# An antibody Fv against a charged surface of a Prochlorococcus protein

A surface crowded with lysine, arginine and aspartate poses a chemical problem: water already solvates it well, so a binder must replace the hydrogen bonds it displaces while covering what nonpolar area there is. Here such a surface, built from helix, strand and loop, belonged to a predicted nucleic-acid-binding protein implicated in transcription termination, from Prochlorococcus marinus. All structures and binding changes came from computer prediction, and none was measured in the laboratory.

Target sequence: MSQPPILRRCVACKKVLDRKYFLKVTRDFQNGVVFSGGMGRSAYLCPTESCFQEALKRKRLQKSLRCDIHSSVFNMLQKQLNTCIDSDTEA

Starting antibody Fv: VH: EVQLLESGGGLVQPGGSLRLSCAASGFTFSIAMMSWVRQAPGKGLEWVSAIPRYDGDTYYADSVKGRFTISRDNSKNTLYLQMNSLRAEDTAVYYCVKVQLYSRDGPTLALRSWGRGTTVTVSS VL: QSVLTQPPSVSEAPGQRVTIACSGSSSNIGAFGVSWYQQLPGKAPTLLIYYNDKRRSGVSDRFSGSKSGTSASLAISGLQSEDEADYYCAADDSSTTDTVFGGGTKVTVL

A model of the two together, with the target as the first chain:
């Protein structure tokens, strides 16, 4: 029998879905904010432009993770977002 | 252009094991969600497994849970499917797939790019 | 067997219009966007439609999709011999986290 969803909430729009639908960032105890392998608090964000801009404007990720976030993390999140919704870049 | 090339299929006896590979190019593999979909001879499509963009939970159909393991090596742009305890009903063409989970208007499943497939035959 | 239900086959003359129904439930088609795939004989499937009615770049506007409640439909207008293929609908399912498919519909051009 398939597994029930593991539900998470977007820090921007508050939508609740299985965690596979979100971008994830983790405040790792040693390596700062990371996208994989970290130990600590995590935050989830819909890969949509509106949720990304809301998170930027209202510091939703910083508030959720309770830390400052380097601009390189936001650059990577933008790249992930573009890959998730970019429907017309394939050959 | 996205390219996905599966390999590792072959003839194997029931109870045996195979490891499928999918070499990926033309996109940033490390941030893509990937999936395996199979098709038995003369039958429809069946989803097998999926793996998220980064480290995270893997997802499996009930028919393969506990026997198959999906994994990825982002340094080699390669997706894997380890298949153990193979059964006759696992006989199929296995496709490597790049997944899109969102449109601009909401969440959707889109299996955007498919490889050519690799054939697994489980027979005595 | 398939979670989503499609008719096994449809046929029409060249130039005509066919529609393919795909029935699901509130946990799949009712919750997530539907996608449609064309599988030409001997080939891998290719994405035609995603999020109910959005055509992938390069797909002819003869293909259109729609969704109402827990059902979806693919239409092919101006039917041509190269449209002979199997067509599948798919969606994610919110209760199982599975991707679910229809059983496929063979389109025959008479």
């Amino acid at each position: 029998m398939s597994q029930p969803p593991i539900l998470r909430r977007c820090v921007a729009c508050k939508k609740v879905l299985d965690r596979k639908y979100f971008l994830k960032v983790t405040r790792d105890f040693q390596n700062g904010v990371v996208f994989s392998g970290g130990m600590g608090r995590s935050a989830y964000l819909c890969p949509t432009e509106s949720c990304f801009q809301e998170a930027l404007k209202r510091k939703r990720l910083q508030k959720s993770l309770r830390c400052d976030i380097h601009s390189s993390v936001f650059n990577m999140l933008q790249k992930q977002l573009n890959t998730c919704i970019d429907s017309d870049t394939e050959a | 252009e996205v390219q996905l090339l599966e390999s590792g299929g072959g003839l194997v006896q029931p109870g045996g094991s195979l490891r499928l590979s999918c070499a990926a190019s033309g996109f940033t593999f490390s941030i893509a969600m990937m999936s395996w979909v199979r098709q038995a001879p003369g039958k429809g499509l069946e989803w097998v497994s999926a793996i998220p963009r980064y480290d995270g939970d893997t997802y499996y159909a009930d028919s393969v849970k506990g026997r198959f393991t999906i994994s990825r090596d982002n340094s080699k742009n390669t997706l894997y499917l380890q298949m153990n305890s193979l059964r006759a009903e696992d006989t199929a063409v296995y496709y490597c797939v790049k997944v899109q989970l969102y449109s601009r208007d909401g969440p959707t499943l889109a299996l955007r790019s498919w490889g050519r497939g690799t054939t697994v035959t489980v027979s005595s | 067997q398939s979670v989503l239900t499609q008719p096994p086959s449809v046929s029409e003359a060249p130039g005509q219009r066919v529609t393919i129904a795909c029935s699901g439930s509130s946990s799949n088609i009712g919750a997530f966007g539907v996608s449609w795939y064309q599988q030409l004989p001997g080939k891998a499937p290719t994405l035609l439609i995603y999020y109910n009615d959005k055509r992938r770049s390069g797909v002819s506007d003869r293909f259109s999709g729609s969704k109402s409640g827990t059902s979806a439909s693919l239409a092919i207008s101006g039917l041509q011999s190269e449209d002979e293929a199997d067509y599948y609908c798919a969606a994610d399912d919110s209760s199982t986290t599975d991707t679910v498919f229809g059983g496929g519909t063979k389109v025959t051009v008479l």

Residues are numbered sequentially along each chain. Each candidate was compared with the parent sequence, the best design up to that point, and its edits were discarded unless stated otherwise.

## The third loops, target Y21 and the target's N-terminus

Heavy-chain L101P+Y102L was predicted to be strongly deleterious. In CDR-H3, L101 had rested against target K20 and Y21, while Y102 hydrogen-bonded to the Y21 backbone and touched P47 and T48. Proline only grazed Y21, and leucine lost the hydrogen bond and T48. Either loss could have loosened the loop's hold.

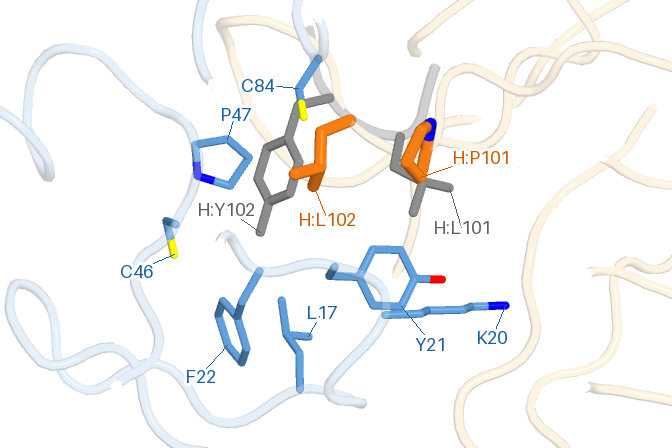
Heavy-chain L101P+Y102L near target K20, Y21 and P47, with old side chains gray, new ones orange and target residues blue. In every panel, a dashed line is a polar contact in that particular model; the text follows the consensus of the predictions, so the two can differ.

Light-chain T96F+T97E reduced predicted binding. In CDR-L3, phenylalanine simply kept the contact with target S2. Glutamate preserved the backbone hydrogen bond to target K20 but exchanged P5 and D18 for Q3, perhaps because a carboxylate made a poor neighbor for D18.

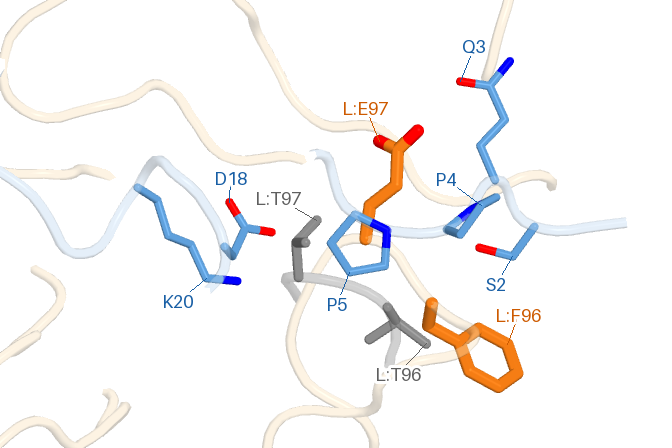
Light-chain T96F+T97E near target S2, Q3, P5, D18 and K20.

## The heavy-chain loops between target R19 and I85

Heavy-chain Y54H+K98Y+P107K+R112S was predicted to be beneficial, and this candidate became the parent sequence. In CDR-H2, Y54 had contacted target F35, S36 and Q80; histidine instead hydrogen-bonded to the R19 backbone and lay against K24. K107 added target L17 to the Y21 contact that proline had made. Y98 grazed target T83, and S112 brushed I85 where arginine had touched S87.

The pose also shifted. Heavy-chain Y102 left target Y21 for I85, L101 formed a backbone-to-backbone hydrogen bond with I85, and Q100 bonded to the T83 backbone. This pairing with a target strand may explain the gain, although no single edit could be credited.

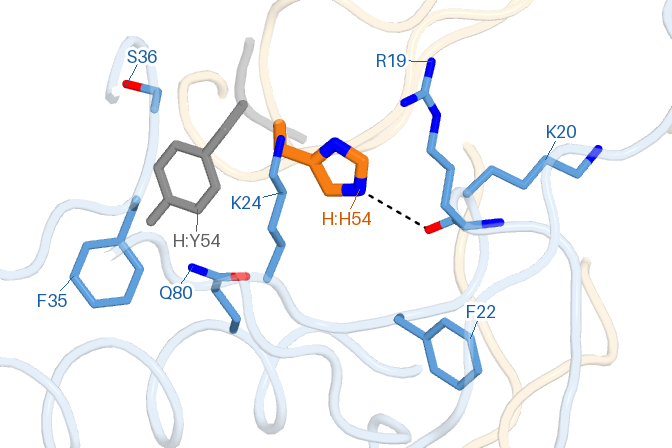
Heavy-chain Y54H near target R19, K24, F35, S36 and Q80.

Heavy-chain Y59F+S103A was predicted to be neutral. In CDR-H2, phenylalanine lost tyrosine's hydrogen bond to target D18 but stayed against K20. Alanine gave up serine's bonds to target D86 and paired its backbone with I85, while light-chain Y50 gained a bond to D86. Both hydroxyls therefore seemed dispensable in this setting, possibly through compensation.

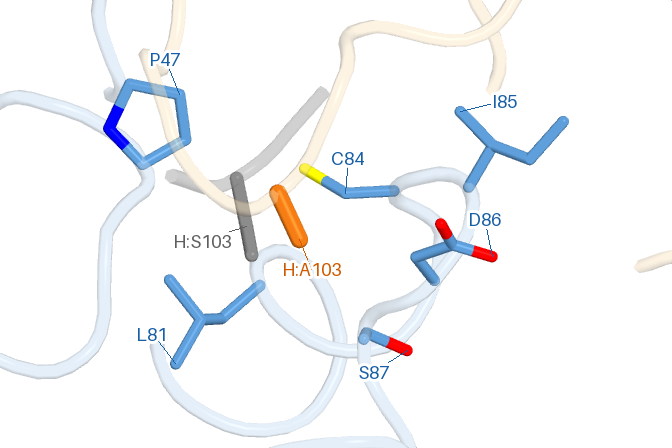
Heavy-chain S103A near target C84, I85, D86 and S87.

Heavy-chain Y59D+L101W with light-chain T96H+T97I scored below the parent sequence. Tryptophan spread over target P47, Q80, L81, T83 and C84, histidine touched S2, and isoleucine traded D18 for Q3 and P4. Aspartate, however, lost all of Y59's contacts with target Q3, D18 and K20. Replacing a ring with a negative charge near D18 may have outweighed the added packing.

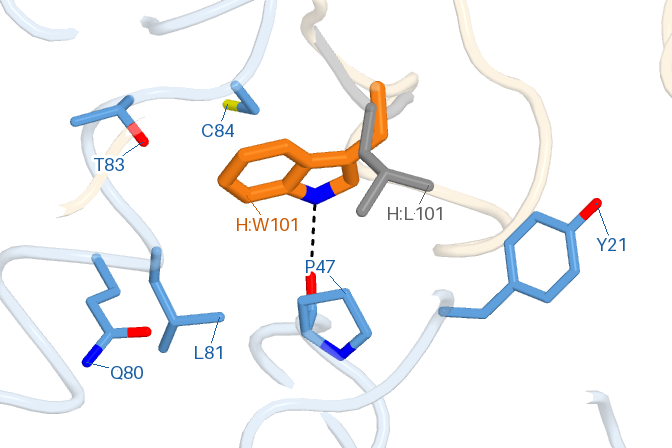
Heavy-chain L101W near target Y21, P47, Q80, L81, T83 and C84.

Heavy-chain Q100I+Y102F+S112Y with light-chain Y50F had a negative predicted effect. All the new side chains touched target I85, but isoleucine could not reproduce glutamine's hydrogen bond to the T83 backbone. Nonpolar cover around I85 apparently did not make up for the polar groups removed.

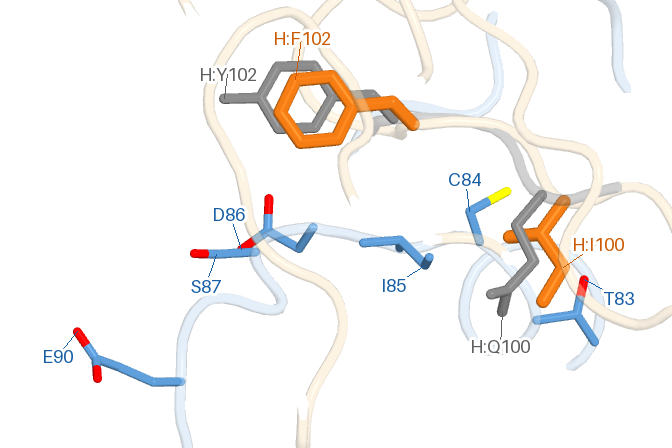
Heavy-chain Q100I+Y102F near target T83, C84, I85 and D86.

## The faces around target K20 and Y21

Heavy-chain Y59F+K107R with light-chain Y50N+R56N was expected to hurt binding. Phenylalanine again lost the bond to target D18, and arginine matched lysine's contacts with L17 and Y21. Both asparagines largely withdrew from target I85. Since Y59F had been part of a neutral candidate, uncovering I85 was the more plausible cause.

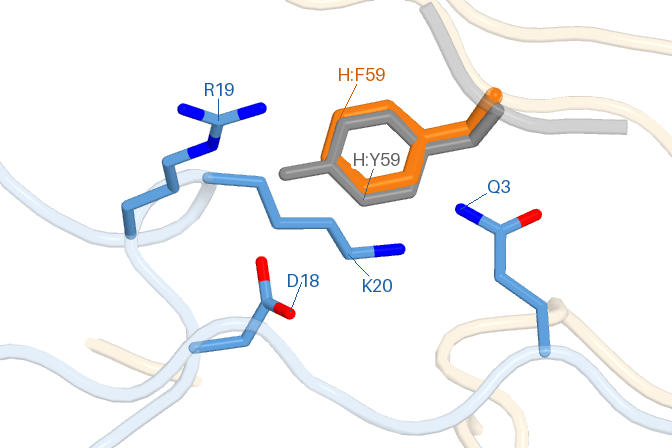
Heavy-chain Y59F near target Q3, D18 and K20.

Heavy-chain L109A with light-chain S94N improved predicted binding, and both edits entered the parent sequence. Alanine gave up leucine's contact with target Y21, while asparagine, like serine, only brushed P5. Elsewhere, heavy-chain S103 bonded to the target D86 backbone and light-chain Y50 to D86, although light-chain D92 lost its salt bridge with K20. The edited residues' own contacts did not explain the gain; a smaller side chain may have let CDR-H3 settle differently.

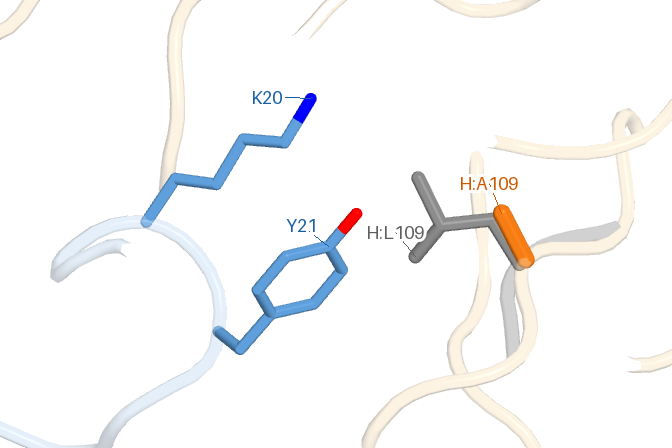
Heavy-chain L109A near target K20 and Y21.

## CDR-H3 along the target strand and beside P47

Heavy-chain D55Y+S103A+R104L with light-chain F32I was predicted to be deleterious. Alanine kept the backbone pairing with target I85 but lost serine's other bonds to I85 and D86. Y55 loosened the contact with target S36, and L104, like arginine, hardly reached T48. Isoleucine nearly lost target Y21, suggesting that F32's flat ring suited that aromatic neighbor better.

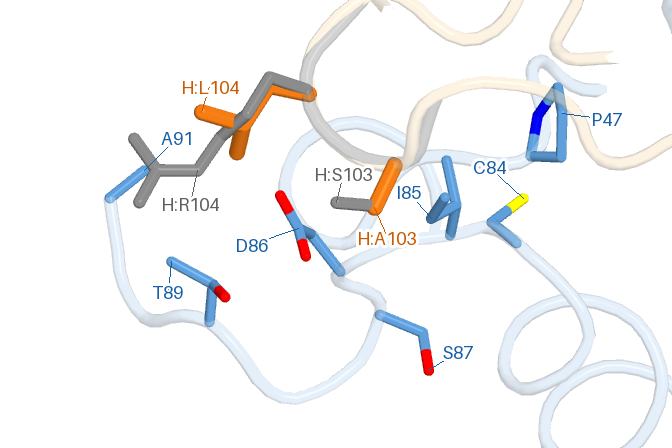
Heavy-chain S103A+R104L near target I85, D86 and S87.

For heavy-chain I31L+D57S+L101P+S103A, the predicted effect was strongly negative. L31 retained target K79, Q80 and T83, but S57 lost the salt bridge to R19. P101 moved from target Y21 to P47 and C84, keeping its backbone bond to I85, while A103 lost its bonds to I85 and D86. Weakening both the charge pair and the strand pairing probably contributed.

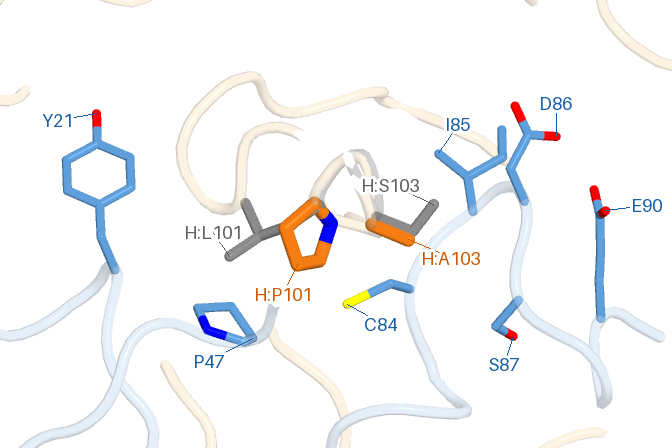
Heavy-chain L101P+S103A near target Y21, P47, C84, I85 and D86.

Heavy-chain L101F+G106P scored far below the parent sequence. Phenylalanine preserved leucine's contacts with target Y21 and I85, and proline reached K15, L17 and C46 where glycine had only skimmed the surface. Yet heavy-chain Y102 and S103 lost their hold on target I85. Proline restricts the backbone and may have bent the loop away from the strand.

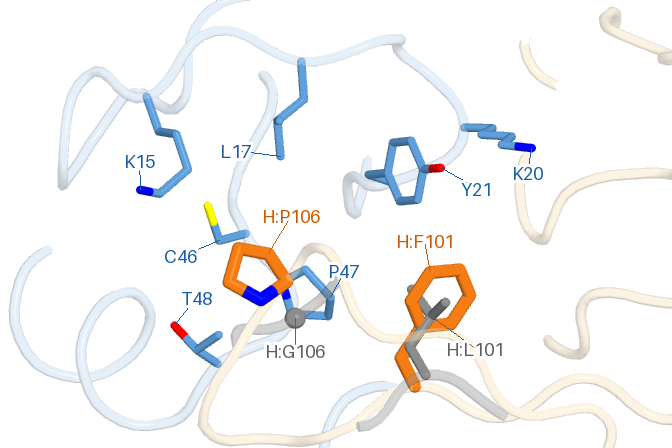
Heavy-chain L101F+G106P near target K15, L17, Y21 and C46.

Heavy-chain R53G+Y102W sharply reduced predicted binding. Glycine removed arginine's packing against target L23 and Q80, and tryptophan only grazed C84 and I85 where tyrosine had lain against I85 and D86. The larger ring apparently fitted less well, though its share of the loss was unknown.

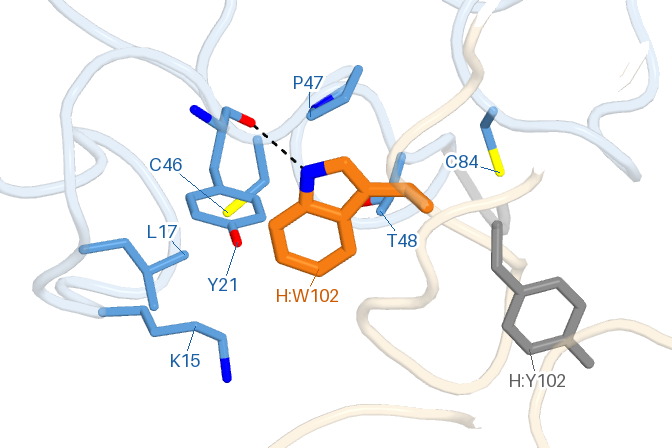
Heavy-chain Y102W near target Y21, P47 and C84.

## The neighbors of target D18, D86 and K24

Heavy-chain Y59N with light-chain Y50D was expected to hurt binding badly. Asparagine abandoned target D18 and K20 for Q3. Aspartate replaced Y50's hydrogen bond to target D86 with a nearby like charge and no longer covered I85. Repulsion may also explain why heavy-chain L101 lost its backbone bond to I85.

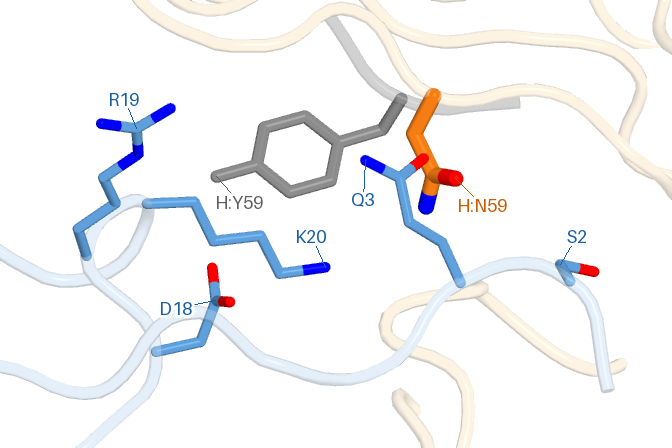
Heavy-chain Y59N near target Q3, D18 and K20.

Heavy-chain L101Y+Y102R+R104P with light-chain S95Y was predicted to be highly deleterious. Y101 still touched target Y21, and R102 contacted C84 and I85 without forming a salt bridge to D86. P104 made no steady contact, and Y95 only brushed target Q3 and P5. Heavy-chain positions 101 and 103 both lost their backbone bonds to I85, which pointed to disrupted strand pairing.

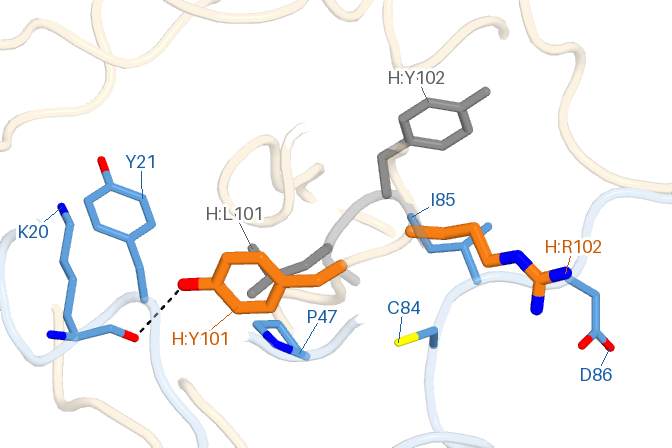
Heavy-chain L101Y+Y102R near target Y21, C84, I85 and D86.

Heavy-chain H54Y+K107P, which restored two starting residues, had a large negative predicted effect. Tyrosine touched target K24 and S36 but lost histidine's bond to the R19 backbone, and proline exchanged L17 and Y21 for K15. Heavy-chain Y102 returned to target Y21. At least one of H54 and K107 thus appeared to support the shifted pose.

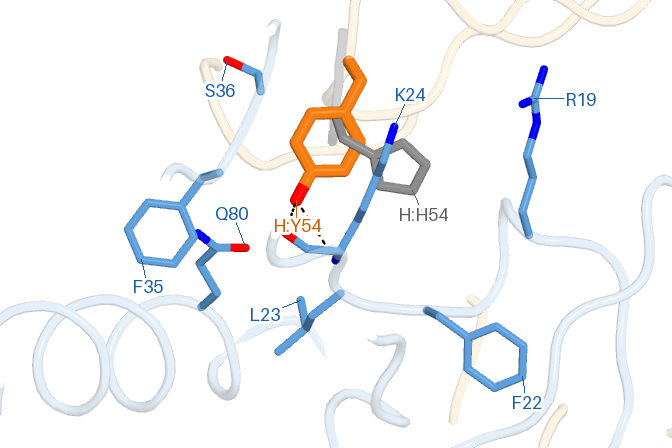
Heavy-chain H54Y near target R19, K24 and S36.

## The target helix at Q80 and the patch around L17

Heavy-chain I31S+Y59G scored below the parent sequence. In CDR-H1, isoleucine had spanned target K79, Q80 and T83, whereas serine reached only Q80. Glycine left target D18 and K20 without Y59's ring. Both edits removed packing surface, the likely cost.

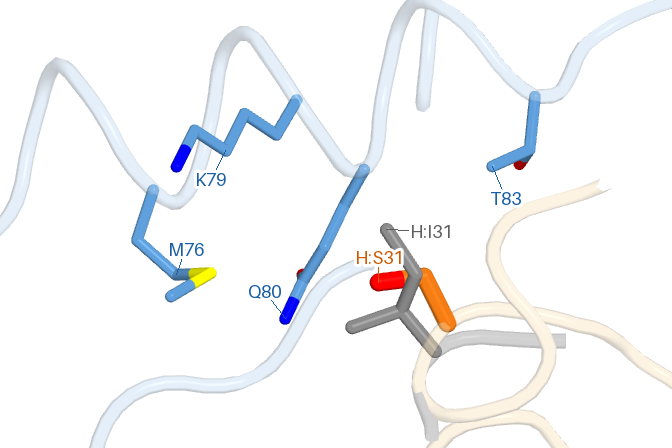
Heavy-chain I31S near target K79, Q80 and T83.

With heavy-chain D55Y+L101E+G106V and light-chain F32Y, predicted binding was greatly reduced. The tyrosines maintained the contacts with target S36 and Y21, respectively. Glutamate kept the backbone bond to target I85 but lost Y21. Valine added packing against target L17, Y21, C46 and P47, yet heavy-chain S103 lost hydrogen bonds to the I85 and D86 backbones. As with proline, filling glycine's place may have displaced the loop.

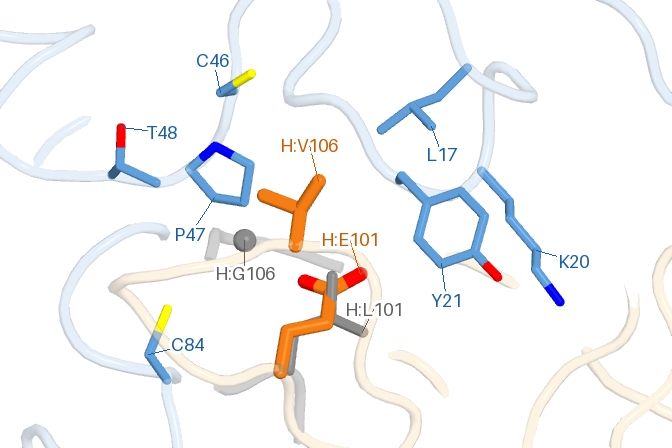
Heavy-chain L101E+G106V near target L17, Y21, C46 and P47.

## What the target asked of a binder

The best design carried heavy-chain Y54H+K98Y+P107K+L109A+R112S and light-chain S94N. It scored far above the starting Fv, and its interface was predicted with confidence.

Final sequence: VH: EVQLLESGGGLVQPGGSLRLSCAASGFTFSIAMMSWVRQAPGKGLEWVSAIPRHDGDTYYADSVKGRFTISRDNSKNTLYLQMNSLRAEDTAVYYCVYVQLYSRDGKTAALSSWGRGTTVTVSS VL: QSVLTQPPSVSEAPGQRVTIACSGSSSNIGAFGVSWYQQLPGKAPTLLIYYNDKRRSGVSDRFSGSKSGTSASLAISGLQSEDEADYYCAADDNSTTDTVFGGGTKVTVL

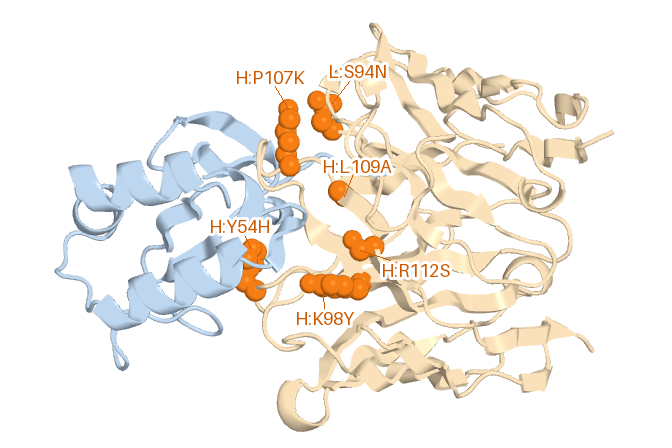
The whole final complex, with the target pale blue, the binder pale orange and side chains that differ from the start as orange spheres.

The predictions favored a CDR-H3 paired with the target backbone from T83 to D86, through heavy-chain Q100's amide and the backbones of L101 and S103. Tyrosines at heavy-chain 102 and light-chain 50 covered target I85, the latter also hydrogen-bonding to D86. Around target Y21, they favored a medium aliphatic side chain at heavy-chain 101, lysine's long chain at 107 and an aromatic ring at light-chain 32, with small residues at heavy-chain 106 and 109.

Target D18 to K20 was best served by an aromatic ring at heavy-chain 59, aspartate at 57 opposite R19, histidine at 54 and a backbone bond from light-chain T97. Heavy-chain I31 and R53 supplied packing against the helix at target Q80.

Because edits always came in groups, these preferences remained inferences. The predictions disfavored carboxylates near target D18 or D86, trimming the rings that covered K20 and I85, and proline or added bulk in CDR-H3 that gained contacts at the expense of the strand pairing.